Student: The target is the tRNA threonylcarbamoyladenosine biosynthesis protein TsaE from Cyanophyceae.

Target sequence: MQVWLPSPHATWSLGYRLAGCLPAGTVLQLSGPLGSGKTTLVQGLAAGLGIADDVVSPTFTLAQEFPEGRLPLYHLDLYRLDPDEVEALHPELYWQEMPAGLVAIEWPERLRTPPPEGMGVVLEMVDQGRRATITGPAVSACLTSLDGLTGPQSQGKT

Starting minibinder: SRKREILRDLVRLILKLARREGVGNRDIYKPPFTQMEKIIDSVEIDDELKEKLRELVRDFKEGKFDEEEIKRLEEFLKELERKYGQ

Folding the sequences together gives this model.
């Protein structure tokens, strides 16, 4: 599924809508270059869960934990970690042992062991805005919530 | 045990990042507090070590993450490795 994102607010809105449809325990893998909107999407996700705290990524916030929303949100940003440091963080605990919530992972390619399949979002820069390519088994749970976002500009442009 | 290995790994990671960016930069270091608290509750170490780490986690959550807390965390790691290391 592809979604055209003409503005940062569209990216935020995608995250907001995903929060309404993703089941507890979903691991959301967010890929794309710096500035593609990964953190903006997580901010929307947090808002959709009713989390009032700002999702910010200070330089070394490795894992942010937001237990107060409709579901817990676990936000991991692996950009600054080498593979051994990622392993030492034990990110698997967020889907194996922590209370079931949504796990949002920025830079999931830094993981040595892939997380369980849930949803993948690849953000690409295009001529006017961004394009999100959304994959994985959790997509079927979100088809109705995302229907208004799959406009003509998001199709056939690959 | 598996929980001791995870705890050791997390403590070493926190110390490595603190040294990389300098002691006392509180806005940079946000350890995974809830994950750490869950591990402390189930890990097979003596109660004195558990309480030392709980006090450190409380201090970290209150924004106390300067050289004194880092030294206490280093001492915790040394004691953990001495008592339970392989």
């Amino acid at each position: 599924m592809q979604v055209w994102l003409p503005s940062p607010h569209a990216t935020w809105s995608l995250g907001y809508r995903l929060a309404g449809c993703l089941p507890a325990g979903t691991v959301l893998q967010l890929s794309g270059p710096l500035g593609s909107g990964k953190t903006t999407l997580v901010q929307g996700l947090a808002a959709g869960l009713g989390i009032a705290d700002d999702v910010v990524s200070p330089t070394f916030t490795l894992a942010q934990e937001f237990p107060e929303g409709r579901l817990p949100l676990y936000h991991l940003d692996l950009y600054r970690l080498d593979p051994d440091e990622v392993e030492a963080l034990h990110p698997e605990l967020y889907w194996q042992e922590m209370p079931a919530g949504l796990v949002a992972i920025e830079w999931p390619e830094r993981l040595r062991t892939p997380p369980p399949e849930g949803m993948g979002v690849v953000l690409e820069m295009v001529d006017q805005g961004r394009r999100a390519t959304i994959t994985g088994p959790a997509v079927s749970a979100c088809l109705t919530s995302l229907d208004g976002l799959t406009g003509p500009q998001s199709q056939g442009k690959t | 045990s598996r929980k001791r290995e995870i705890l050791r790994d997390l403590v070493r990671l926190i110390l490595k990042l603190a040294r990389r960016e300098g002691v006392g930069n509180r806005d940079i270091y946000k350890p995974p507090f809830t994950q750490m608290e869950k591990i402390i509750d189930s890990v097979e170490i003596d109660d004195e070590l558990k309480e030392k780490l709980r006090e450190l986690v409380r201090d970290f959550k209150e924004g106390k993450f300067d050289e004194e807390e880092i030294k206490r965390l280093e001492e915790f790691l040394k004691e953990l490795e001495r008592k339970y290391g392989q």

Tutor: All the structures and changes in binding discussed here are predictions, not measurements.

Student: The first step is L13->Y, in the binder's first helix. What happens?

Tutor: Predicted affinity is much lower, so leucine stays. L13 rests against target E85, A88 and L89. Tyrosine keeps E85 and reaches L81, but leaves A88 and L89, and binder Q35 loses a backbone hydrogen bond to target E65. The larger ring probably cannot settle into the space that leucine fills.

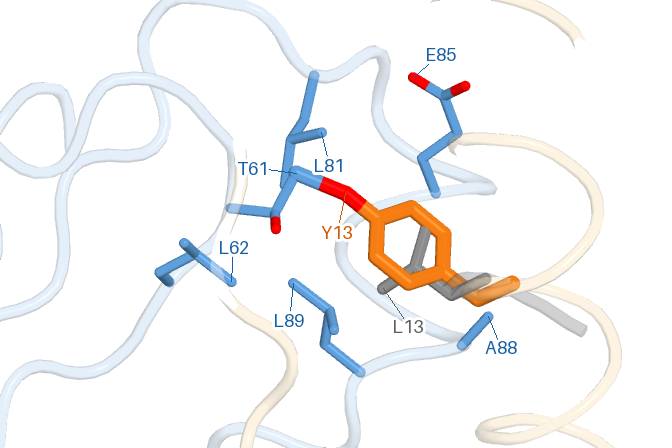
Close-up of L13->Y near target L81, E85, A88 and L89, with the old side chain in gray, the new one in orange and target residues in blue. Here and below, any dashes link polar atoms that lie close in one sampled model; the text follows the consensus of the predictions, so the two can differ.

Student: What about Q35->F, in the second helix?

Tutor: It is predicted to be tolerated, with no gain, so Q35 remains. Glutamine lies against target L93 and Y94 and hydrogen-bonds to the backbone of target H90. Phenylalanine gives up that bond, keeps L93 and Y94 and adds target M98. Extra nonpolar contact may make up for the lost polar one.

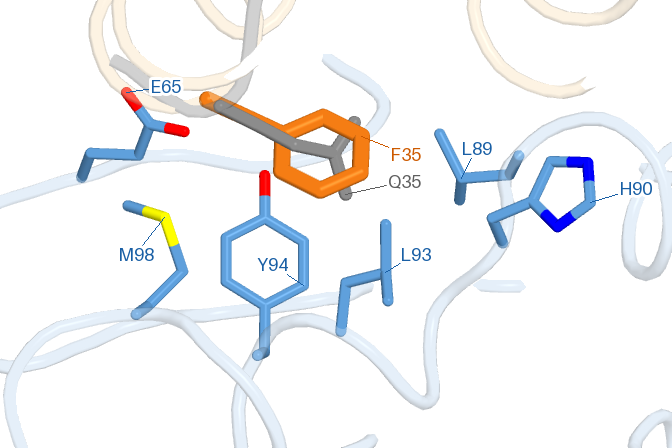
Close-up of Q35->F with target H90, L93, Y94 and M98.

Student: How does I6->R, in the first helix, fare?

Tutor: The design is predicted to bind more weakly, and the replacement is dropped. Like isoleucine, arginine meets target H90 and L93, and it adds a salt bridge to target E97. However, binder R2 loses its bridge to target E92, and binder Q35 its hydrogen bond to H90. A long, charged side chain may fit here less snugly than a compact hydrophobic one.

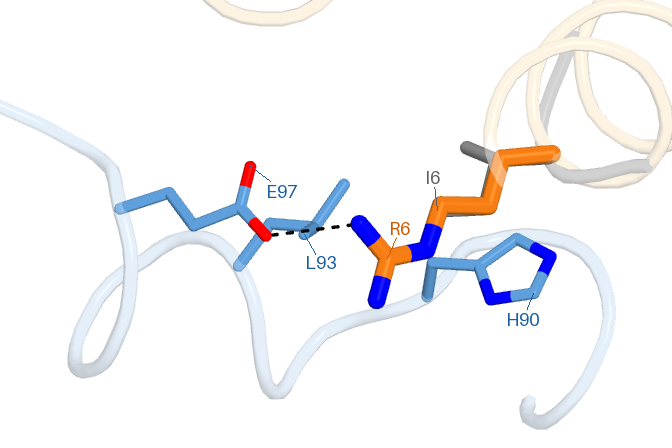
Close-up of I6->R with target H90, L93 and E97.

Student: And P32->V, in the second helix?

Tutor: Predicted affinity is higher, making this the best design so far. Proline only grazes target A63, E65, L89 and Y94, and valine only grazes L89, so direct contact does not explain the gain. The surroundings shift: binder P31 now meets target L62, Q35 hydrogen-bonds to the backbone of target L89, and R2 to target Q96, while binder T34 loses its hydrogen bonds to target E65. Removing proline's backbone constraint may let the helix seat differently.

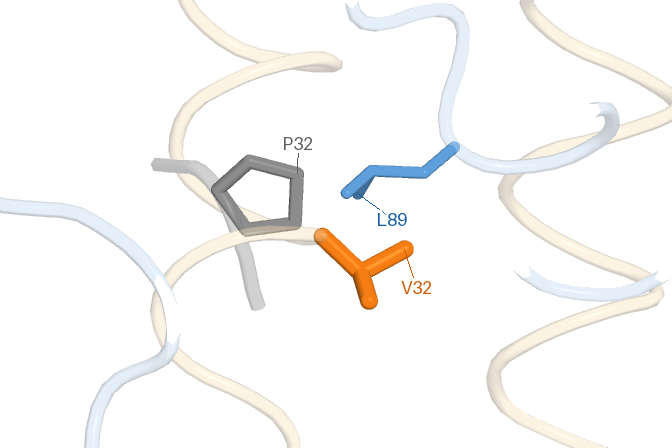
Close-up of P32->V beside target L89, with the old binder laid onto the new pose.

Student: With V32 in place, what does I6->A do?

Tutor: It is predicted to weaken binding, so isoleucine stays. Alanine still touches target H90 but no longer reaches L93, and the salt bridge from binder R2 to target E92 disappears. A methyl group seems too small to cover the surface that isoleucine spans.

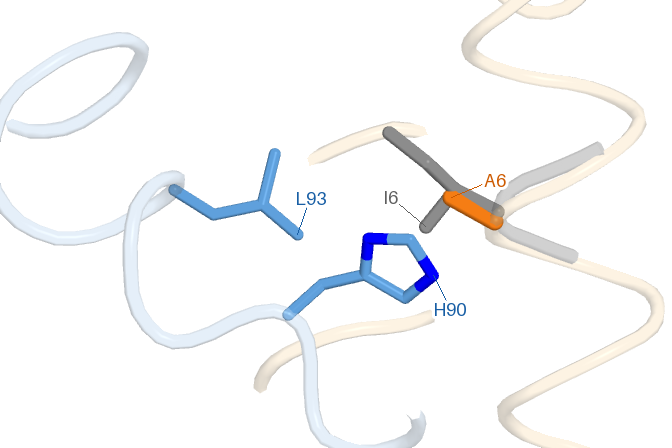
Close-up of I6->A with target H90 and L93.

Student: What comes of K38->E, in the second helix?

Tutor: This is a much poorer predicted binder, and it is set aside. In the best design so far, K38 forms a salt bridge with target E65 and lies along target Y94 and M98. Glutamate loses the bridge and Y94, and sits against target E97 and M98. Placing a negative charge near the acidic E65 and E97 probably turns attraction into repulsion.

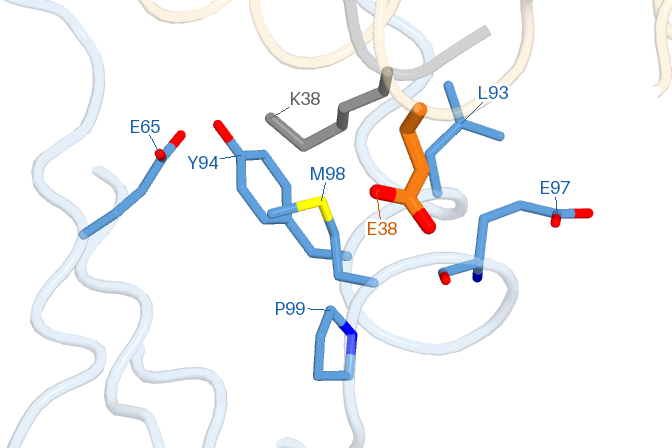
Close-up of K38->E with target E65, Y94, E97 and M98.

Student: And K38->S at the same position?

Tutor: Predicted affinity is lower, though the drop is smaller than with glutamate, and K38 is kept. Serine has no bridge to target E65 and only brushes target L93, E97 and M98. Together the replacements suggest that losing lysine's charge and reach is costly, and that reversing the charge adds a further penalty.

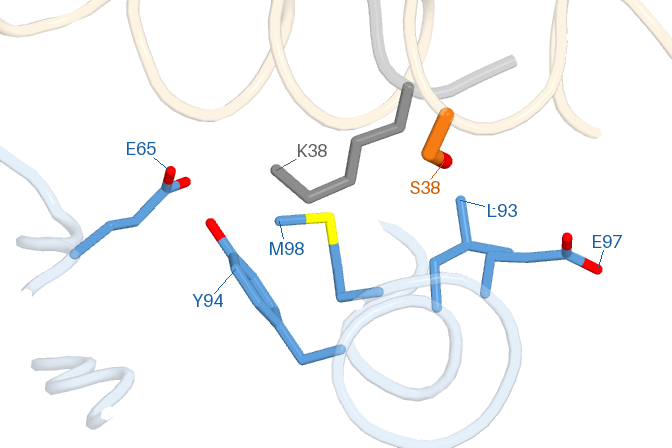
Close-up of K38->S with target E65, L93, E97 and M98.

Student: What does P31->S, also in the second helix, change?

Tutor: Predicted binding is about the same, so it is not carried forward. Proline sits against target T61 and L62, whereas serine hydrogen-bonds to the backbone of T61 and touches target A63. Binder Q35 loses its hydrogen bonds to the backbone of target L89 and H90, and some salt bridges from the first helix rearrange. The gains and losses appear to cancel.

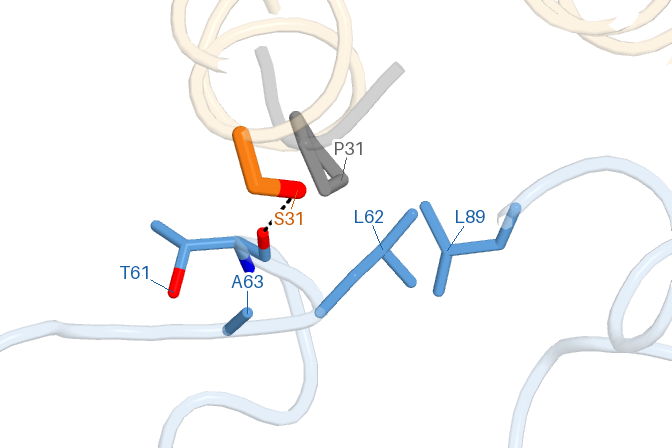
Close-up of P31->S with target T61, L62 and A63.

Student: How about D27->N, earlier in that helix?

Tutor: The replacement is predicted to be tolerated, without benefit, and D27 stays. Aspartate and asparagine both merely skim the target loop at F60 and T61. With so little contact, the negative charge seems to matter little.

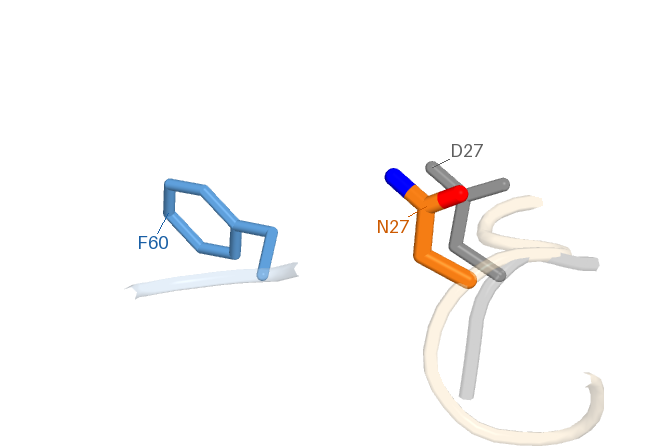
Close-up of D27->N beside target F60.

Student: Back in the first helix, what about I6->F?

Tutor: It is predicted to be damaging, so isoleucine is retained. Phenylalanine contacts the same target residues, H90 and L93, but binder R2 again loses its bridge to target E92. Since arginine, alanine and phenylalanine all fall short, the likely requirement is isoleucine's size and shape, beyond simply being hydrophobic.

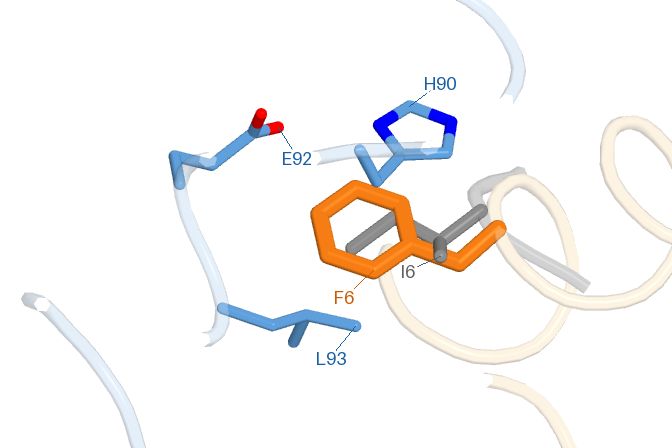
Close-up of I6->F with target H90, E92 and L93.

Student: What follows from R20->K, further along that helix?

Tutor: Predicted affinity is essentially unchanged, and R20 remains. Lysine makes the same salt bridge to target E85 as arginine does. Either long, positively charged side chain appears able to serve this acidic residue.

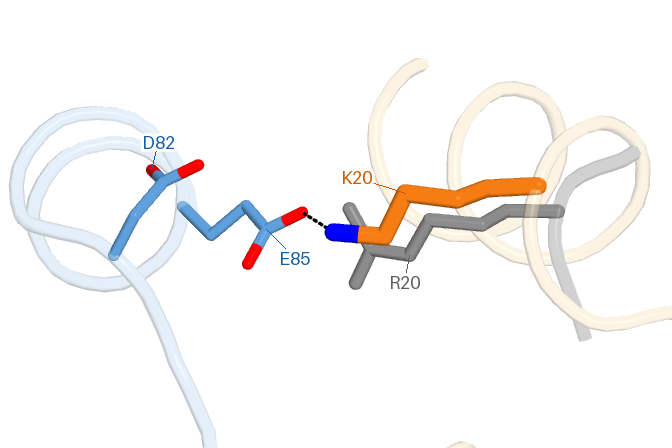
Close-up of R20->K with target D82 and E85.

Student: And R2->K, at the start of the first helix?

Tutor: The design is predicted to bind about as tightly as before, so R2 stays. Arginine has a salt bridge to target E92 and a hydrogen bond to target Q96, while lysine has only a faint contact with Q96. Binder K16 gains a bridge to target D82, which might compensate, or arginine's bonds may be worth little.

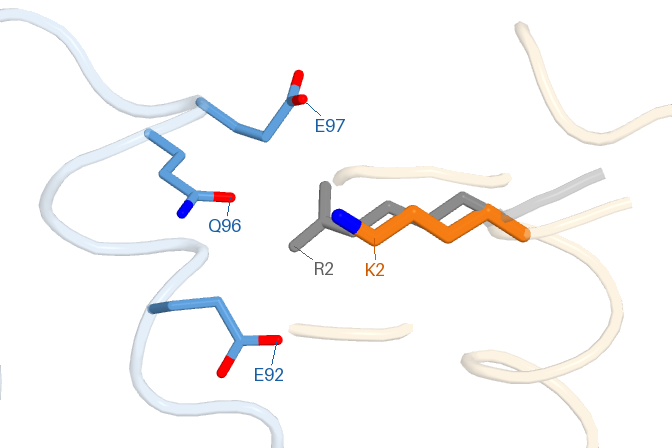
Close-up of R2->K with target E92, Q96 and E97.

Student: What happens with D27->R?

Tutor: It is predicted to neither strengthen nor weaken binding, and it is not kept. Arginine leans on target T61, which aspartate hardly reaches. Negative, neutral and positive side chains all fare alike, suggesting that this edge of the interface is indifferent to charge.

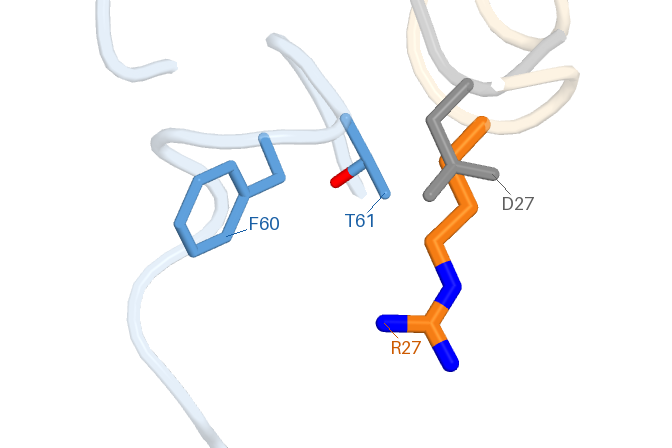
Close-up of D27->R with target F60 and T61.

Student: How does R2->A turn out?

Tutor: This too is predicted to be tolerated, with no reason to adopt it. Alanine makes no lasting contact with the target, so the bonds to target E92 and Q96 look dispensable, perhaps because water competes well for such groups at a helix end. It also suggests that losing the R2 bridge is not the main reason the replacements of binder I6 fare poorly.

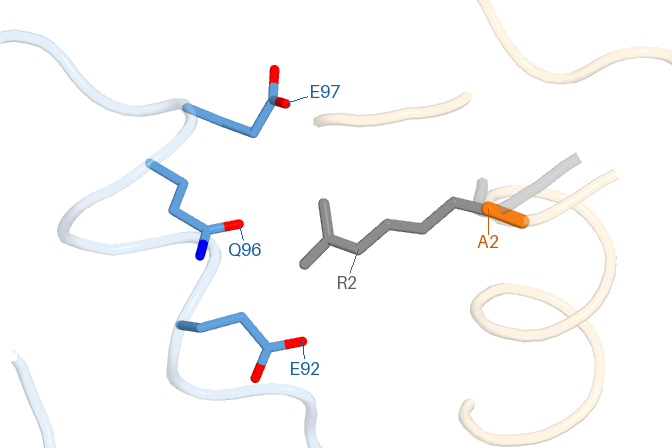
Close-up of R2->A with target E92, Q96 and E97.

Student: What does L13->K do?

Tutor: The design is predicted to bind far more weakly, so L13 stays. Lysine loses target L89 and scarcely meets E85 and A88. Despite its charge, it forms no salt bridge with E85, and binder K16 and R20 both lose theirs. As with tyrosine, the contact with A88 and L89 suffers, so leucine's fit probably anchors this stretch of helix and helps position its charged neighbours.

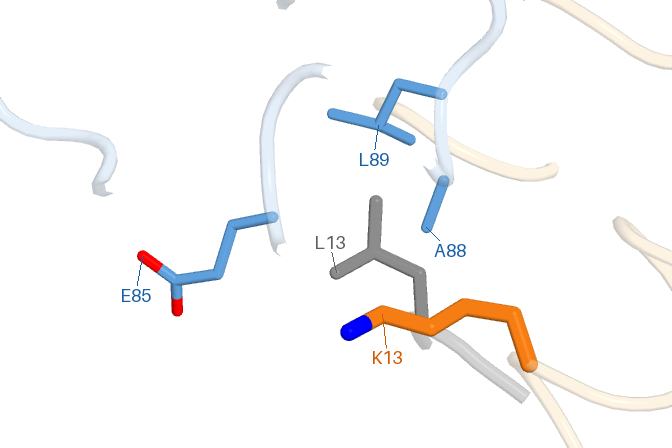
Close-up of L13->K with target E85, A88 and L89.

Student: And P31->V?

Tutor: It is predicted to strengthen binding, and it joins V32 in the best design so far. Where proline meets target T61 and L62, valine gives up T61 and nestles against L62, A63 and L89. Serine brings no gain here, so removing proline is apparently not enough. The likely benefit is a branched, nonpolar side chain filling this hydrophobic patch.

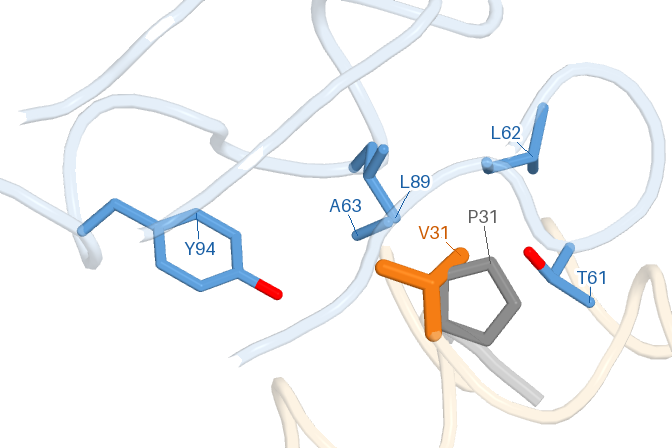
Close-up of P31->V with target T61, L62, A63 and L89.

Student: With both valines present, what about K3->R in the first helix?

Tutor: Predicted affinity holds steady, and K3 is kept. Both side chains form a salt bridge with target E97, so the choice between these positive groups seems unimportant.

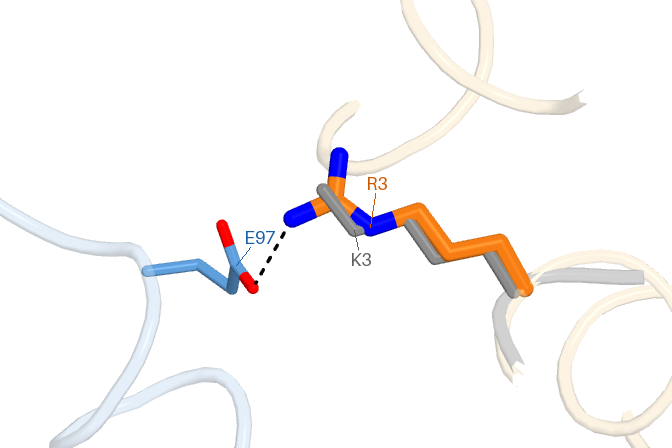
Close-up of K3->R with target E97.

Student: Which design is best overall?

Tutor: The one carrying P32->V and P31->V. Its predicted affinity is much higher than that of the starting design, and its interface is modelled with confidence.

Final sequence: SRKREILRDLVRLILKLARREGVGNRDIYKVVFTQMEKIIDSVEIDDELKEKLRELVRDFKEGKFDEEEIKRLEEFLKELERKYGQ

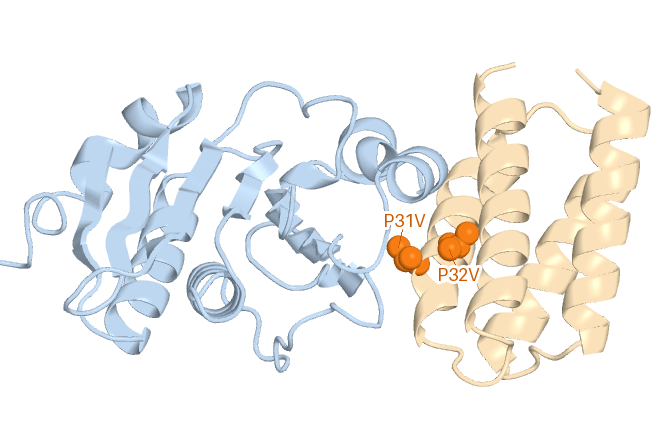
The whole final complex, with the target in pale blue, the binder in pale orange and the side chains that differ from the start as orange spheres.

Student: So what does this target want from a binder?

Tutor: The predictions favor well-fitted aliphatic side chains at the heart of the interface: leucine at binder position 13 against target E85, A88 and L89, isoleucine at 6 against target H90 and L93, and valine at 31 against target L62, A63 and L89. Valine is also favored over proline at 32, probably through the way the helix sits.

They favor a long, positive side chain at binder position 38, where lysine pairs with target E65 and lies along L93, Y94 and M98. Lysine or arginine serves at 3 and 20, facing target E97 and E85. Position 35 accepts glutamine or phenylalanine against target L93 and Y94, while 2 and 27 tolerate varied side chains.

What the predictions disfavor is an aromatic or positively charged residue at 6 or 13, shrinking 6 or 38, and a negative charge at 38 beside the target's glutamates.